Engineer: A tryptophan projects from a helix in this site on the major extracellular endoglucanase of Xanthomonas. How does our 74-residue minibinder meet it?

The target sequence is: MREDKMTLLRTLWGTVSSTTPTPTPTPTPTPSAGFSAKVIVDSKWNGGYCNRVQVTNAGTSSGTWAISLPVTGTVNNAWNVTWSQSGSTLKASGVDFNRTLAAGATAEFGFCAAG

The starting binder is: SAVPAEVKAQVMQMIDQIEELERLAAAGDEDAEEAYRRALYRLRRYLLGRLAVAPPDSDEAQLLRISLAILESD

Predicted starting complex, target first:
Amino acid sequence: MREDKMTLLRTLWGTVSSTTPTPTPTPTPTPSAGFSAKVIVDSKWNGGYCNRVQVTNAGTSSGTWAISLPVTGTVNNAWNVTWSQSGSTLKASGVDFNRTLAAGATAEFGFCAAG
Amino acid sequence: SAVPAEVKAQVMQMIDQIEELERLAAAGDEDAEEAYRRALYRLRRYLLGRLAVAPPDSDEAQLLRISLAILESD
């Protein structure tokens, strides 16, 4: 039954066409002063894990966030985030709907890694 | 009739993860069984979030509604 649901979803999404949006200027990821991150373990299993990351604007004005985090293993899934991995470092920045944070506001993204 | 490429890619990645966790749980990893349930919940939350911002009459919105119906079926 659960396999049937994932098979249906995979077939459905596999047959739709997709478009890459017209280029929006891609922000160069830079560590941003005034932003802090809290890493929360969401799940762990043999060979992998998922974490949630809460990014808070600890500054006094609105701004766009970009952070670097240490990570173990190879990131293979992430949501609500623009990301890249270089060795044991995950660089993360916001997507359109969470990129800009008012002072004191928090956005959450997550990722999973193997290894 | 097209959906954003990042949404399609994200859904496919979440499906891949759910299937891997299901396989590990079936092999007896109880932590993977819990992670599987959390991954299903995460996919549902992602689809709902995308539906909330999709244009209401779009192919994306229709696809998201069908996907949620599949995911929530008994």
């Amino acid at each position: 039954m659960r396999e049937d649901k994932m098979t249906l979803l995979r077939t459905l999404w596999g047959t739709v066409s997709s478009t890459t949006p017209t280029p929006t200027p891609t922000p160069t990821p830079t560590p941003s002063a005034g932003f802090s991150a809290k890493v929360i373990v969401d799940s762990k299993w043999n060979g992998g894990y998922c974490n949630r990351v809460q990014v808070t604007n600890a500054g006094t004005s609105s701004g766009t966030w970009a952070i670097s985090l240490p990570v173990t293993g190879t990131v293979n899934n992430a949501w609500n985030v623009t990301w890249s991995q270089s060795g044991s470092t995950l660089k993360a920045s916001g997507v359109d709907f969470n990129r800009t944070l008012a002072a004191g506001a928090t956005a959450e993204f997550g990722f999973c890694a193997a290894g | 009739s097209a959906v954003p490429a990042e949404v399609k890619a994200q859904v496919m990645q979440m499906i891949d993860q759910i299937e891997e966790l299901e396989r590990l749980a079936a092999a007896g990893d109880e932590d993977a069984e819990e992670a599987y349930r959390r991954a299903l919940y995460r996919l549902r939350r992602y689809l709902l979030g995308r539906l909330a911002v999709a244009p209401p009459d779009s192919d994306e919105a229709q696809l998201l509604r069908i996907s949620l119906a599949i995911l929530e079926s008994d």

Analyst: Every structure and outcome here is a prediction from modeled complexes, with nothing measured. That tryptophan is the target's W13, surrounded by binder helices 1 and 3, which also cover target M6, L9 and L12. Helices 1 and 2 meet target strands bearing D42, W45 and W79.

Engineer: With the starting binder as the incumbent, what does L71Y/D74Y do?

Analyst: Predicted binding is about unchanged. In helix 3, Y71 keeps the backbone hydrogen bond to target K5 but gives up leucine's contact with target L9. Terminal Y74 rests against K5, where aspartate only grazed target M1. These changes may offset each other, and the incumbent stays.

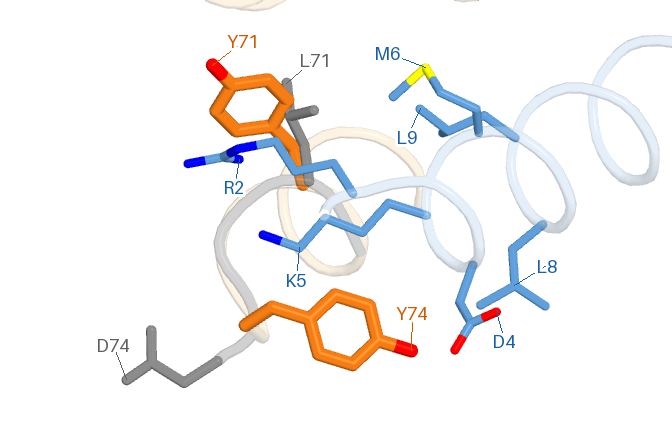
L71Y/D74Y near target K5, M6 and L9, with old side chains gray, new ones orange and target residues blue. Dashes in these pictures mark polar contacts in a single prediction; the discussion ignores those that don't recur across predictions.

Engineer: What about Q17N/I66A?

Analyst: The pair is computed to be unfavorable. On helix 1, the shorter N17 touches target N77 instead of C112, while A66 on helix 3 scarcely reaches target L12, which isoleucine covered. Binder M14 also leaves target W79. Lost reach at either position could be responsible.

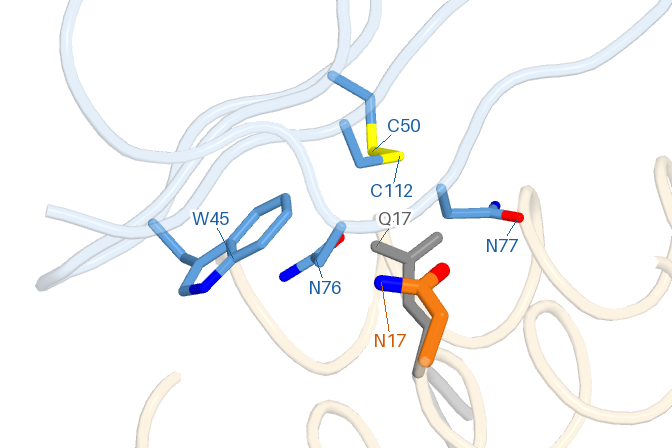
Q17N with target W45, N77 and C112.

Engineer: And Q10K/L43Y/L64I?

Analyst: A large predicted loss, with no reliable placement of the binder. Q10 originally hydrogen-bonds to target N77 and the A78 backbone, L64 touches target W13, and L43 skims target L9. Lysine cannot accept hydrogen bonds as glutamine does, but there are no trustworthy new contacts to identify the cause.

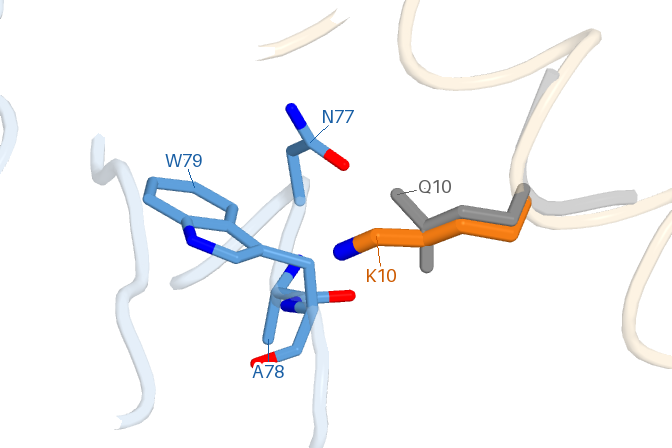
Q10K laid onto the earlier pose, beside target N77, A78 and W79.

Engineer: How does Q17Y/D29G fare?

Analyst: It is expected to hurt badly. It replaces the glutamine against target C112 and the loop aspartate bonded to the backbone of target N46. Tyrosine might crowd the site and glycine might loosen the loop, but the modeled complex is too uncertain to say.

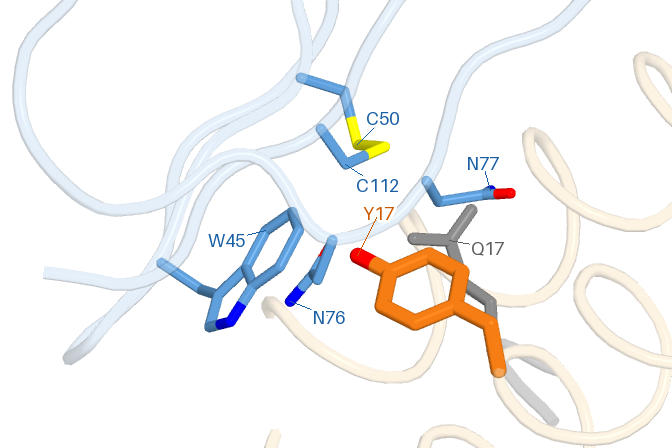
Q17Y among target W45, C50 and C112.

Engineer: What happens with K8M/L43S?

Analyst: The predicted effect is negative. K8 on helix 1 lies along target W13 and hydrogen-bonds to the backbone of target V16. Methionine cannot donate that bond, and settles against target V16 and S18. S43 makes no lasting contact, and binder A5 loses its backbone bond to target T19. Weaker anchoring of that loop is a plausible cause.

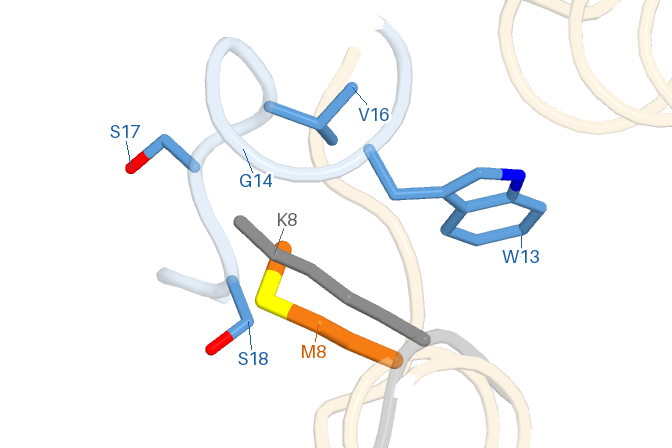
K8M beside target W13, V16 and S18.

Engineer: And P4T/I15E?

Analyst: It is computed to be roughly neutral, so neither mutation is kept. Loop position 4 stays peripheral. On helix 1, E15 retains isoleucine's contacts with target M6 and L9, though not R10. Glutamate's methylene groups may supply enough nonpolar surface.

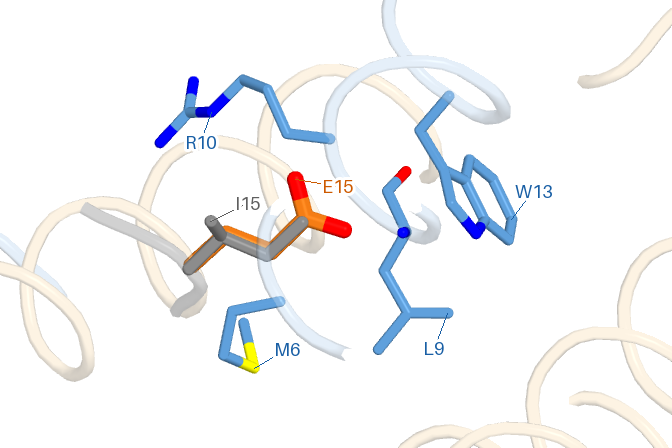
I15E with target M6, L9, R10 and W13.

Engineer: What does E22R/L63V do?

Analyst: It is predicted to boost binding and becomes the incumbent. E22 on helix 1 hardly met the target, whereas R22 forms a salt bridge with target D4, an acid that now also lies near binder E19. V63 keeps leucine's contacts with target L12, W13 and V16. The new charge pairing seems the likelier explanation, although neither mutation is seen alone.

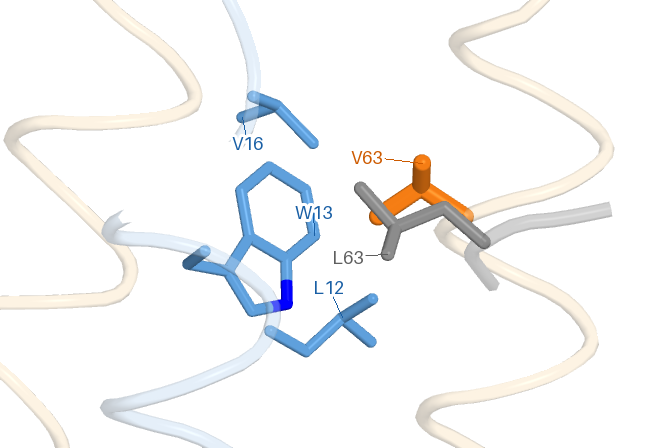
L63V against target L12, W13 and V16.

Engineer: From there, what about V11S/R38K?

Analyst: That is a predicted loss. S11 on helix 1 still touches target W13, but offers the ring less nonpolar surface. On helix 2, K38 keeps the hydrogen bond to the backbone of target D42 while losing arginine's salt bridge and packing there. Either change could matter.

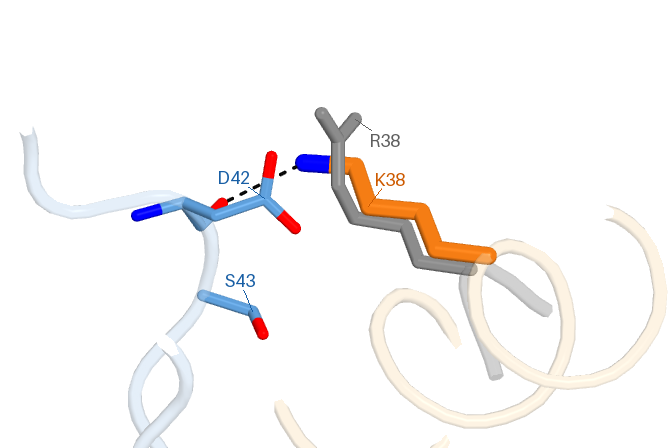
R38K beside target D42 and S43.

Engineer: And K8R/V11S/I66R?

Analyst: This design is predicted to diminish binding. R8 bonds to the backbone at target W13 and G14, where lysine reached W13 and V16. S11 still meets W13, and R66 still meets target L12, but both put polar groups against hydrophobic partners. V11S recurs from the previous design, which makes it a suspect without isolating it.

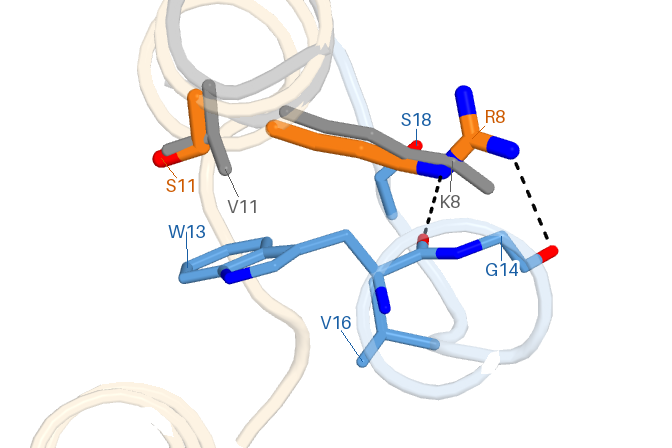
K8R/V11S with target W13, G14, V16 and S18.

Engineer: How does K8R/L47F/G49Q compare?

Analyst: The predicted effect is positive, and all three mutations carry forward. On helix 2, L47 only brushed target W13, while the larger F47 reaches both L9 and W13. Q49 hydrogen-bonds to target N80, where glycine offered nothing steady. R8 stays against W13, trading the bond to its backbone for one to target S18. Better filling and added polar contact may both contribute. Since K8R also appears in the preceding loss, its own effect is unclear.

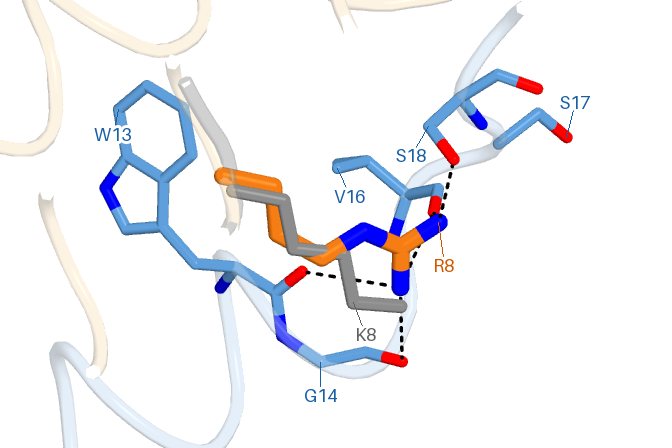
K8R near target W13, V16 and S18.

Engineer: What about I18V/D29N/R42K?

Analyst: It is computed to be strongly unfavorable, and no dependable binding arrangement emerges. In the incumbent, I18 touches target M6, D29 bonds to target N46, and R42 pairs with target D42 while lying against W79. These conservative mutations alter reach or charge in separate patches at once, so blame cannot be assigned.

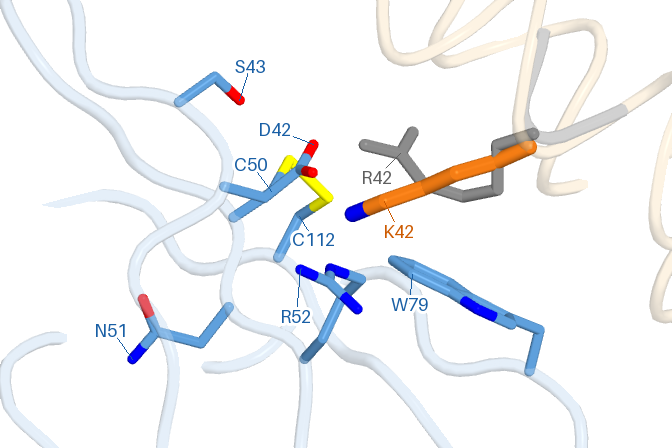
R42K laid onto the earlier pose, near target D42, C50 and W79.

Engineer: And Q17D/I66N?

Analyst: The predicted effect is strongly negative. D17 loses glutamine's contact with target C112 and finds no steady replacement, while N66 nearly lets go of target L12. Binder Q10 also slips off target W79. As with Q17N/I66A, shorter side chains may serve these positions poorly.

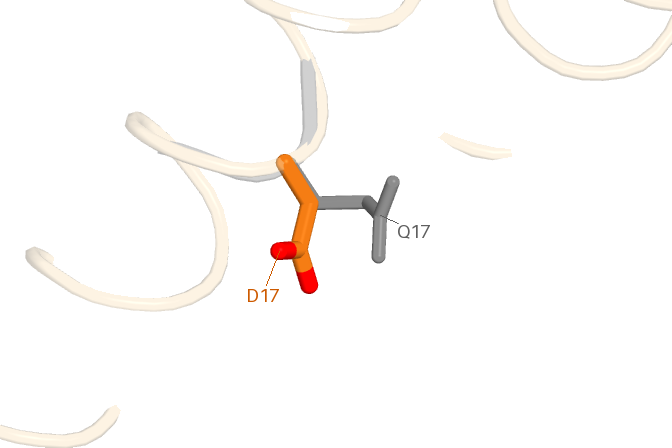
Q17D with the old binder laid onto the new pose and no target residue close enough to draw.

Engineer: What does Q17E/Y46H give?

Analyst: A large predicted loss. Q17 touched target C112, and Y46 on helix 2 only skirted target N80. The new complex is too uncertain to read. Glutamate is about glutamine's size, so its charge may be the problem, but the histidine cannot be ruled out.

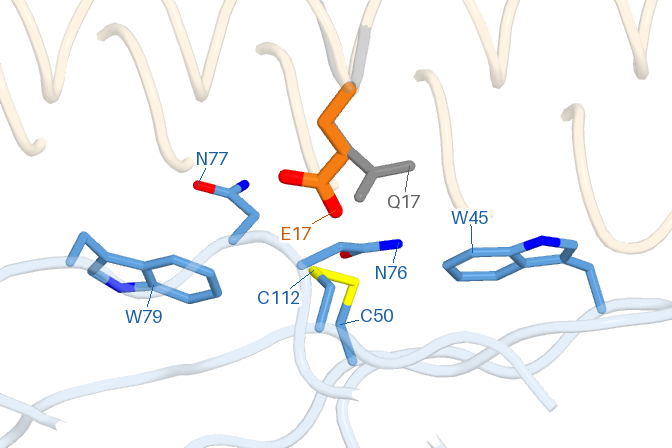
Q17E laid onto the earlier pose, among target W45, W79 and C112.

Engineer: How about D29P/I70F?

Analyst: It is predicted to diminish binding sharply. P29 loses the hydrogen bond to target N46, and nearby binder A32 comes off target W45. On helix 3, F70 keeps target L8 and L9 but exchanges K5 for L12. Proline may distort the loop, though the bulkier ring could also contribute.

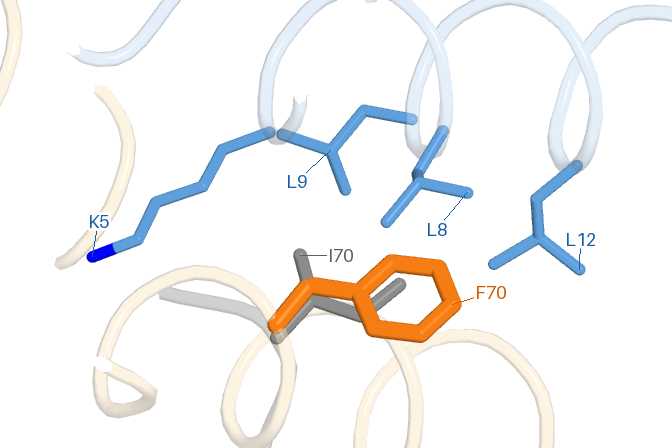
I70F with target K5, L8, L9 and L12.

Engineer: And A2P/E6I?

Analyst: It is expected to make little difference, and the incumbent stands. In the binder's opening loop, P2 touches target S18 and T19, where alanine touched S17 and S18. Position 6 on helix 1 has no stable target contact either way, which may explain its tolerance.

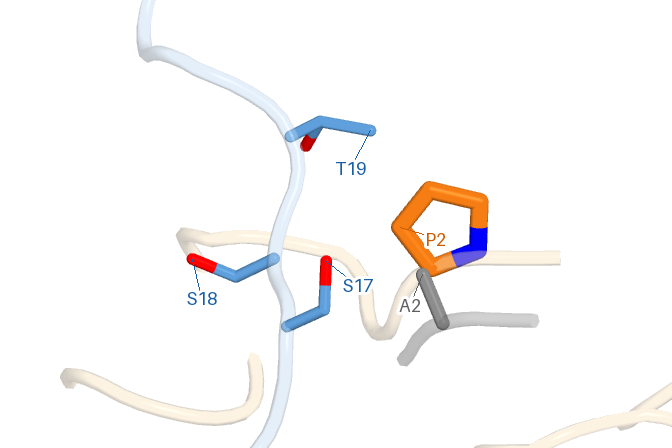
A2P beside target S17, S18 and T19.

Engineer: What happens with V3N/D31V/L71E?

Analyst: The predicted loss is large, and the binder shifts position. V3 sat against target W13 and V16, with backbone bonds to S17 and T19; N3 ends up loosely near target W45 and N46. Binder position 31 moves from target W45 to D96 and F97. E71 keeps its backbone bond to target K5 but loses L9. Removing hydrophobic anchors may permit the shift, though no single mutation is isolated.

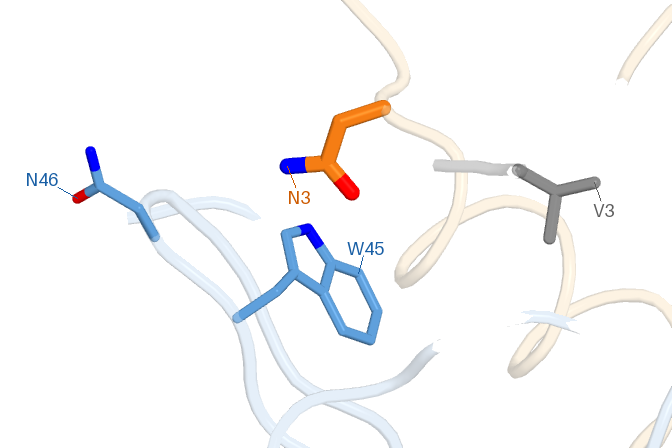
V3N near target W45 and N46, with the old binder laid onto the new pose.

Engineer: What about V7L/D74N?

Analyst: A predicted gain, making this the incumbent. L7 on helix 1 meets target W13 as valine did, perhaps more snugly. Terminal N74 makes a backbone hydrogen bond to target R2, where aspartate had no steady partner. Binder Y46 gains contact with target W79, although binder R50 loses a salt bridge to target D96. Either mutation could account for the benefit.

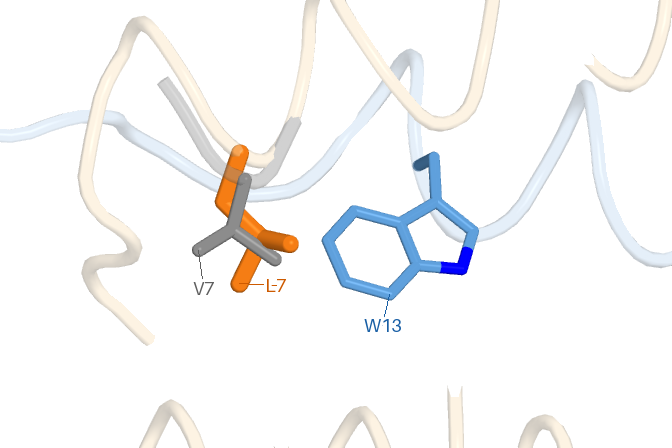
V7L against target W13.

Engineer: And P4Q/R42I?

Analyst: The predicted effect is about neutral, so neither is adopted. Q4 remains at the edge. I42 on helix 2 keeps target W79 but loses arginine's contact with C50 and salt bridge to D42. New contacts from binder Q13 to target N77 and binder Q17 to target W45 may compensate, but other hydrogen bonds vanish, so the contacts do not fully explain the result.

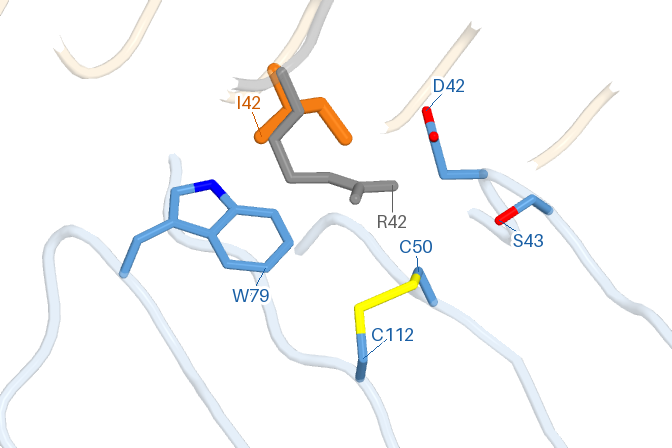
R42I with target D42, C50 and W79.

Engineer: Which design is best overall?

Analyst: The one carrying V7L/K8R/E22R/L47F/G49Q/L63V/D74N, which is computed to be far more favorable than the start.

Its sequence is: SAVPAELRAQVMQMIDQIEELRRLAAAGDEDAEEAYRRALYRLRRYFLQRLAVAPPDSDEAQVLRISLAILESN

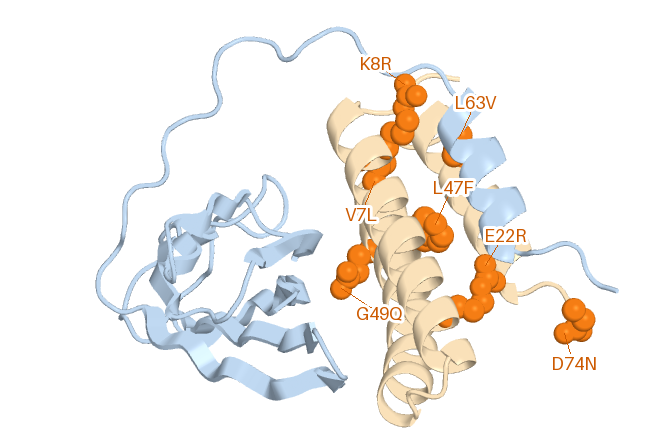
The whole final complex, with the target pale blue, the binder pale orange and side chains that differ from the start as orange spheres.

Engineer: What does this target want from a binder?

Analyst: The predictions favor a hydrophobic cradle for target W13, built from binder V3, L7, V11, M12, F47, V63 and L64, with S67 supplying a hydrogen bond. Binder I15, I18, I66 and I70 extend that cover along the target helix, while the opening loop pairs its backbone with target S17 and T19.

Around this core, they favor complementary polar groups: binder R22 and R38 for target D4 and D42, binder D16 and E19 for target R10, and hydrogen bonds from binder R8, Q10, D29 and Q49. Binder L21, A32 and A35 give target W45 a nonpolar seat.

They disfavor designs that put small or polar residues at binder positions 3, 11 or 66, or replace D29. Every design replacing Q17 also loses, although that residue has no steady contact in the final complex. Positions 4, 15 and 42 can tolerate some change. Because the mutations always come in groups, each of these preferences is an inference.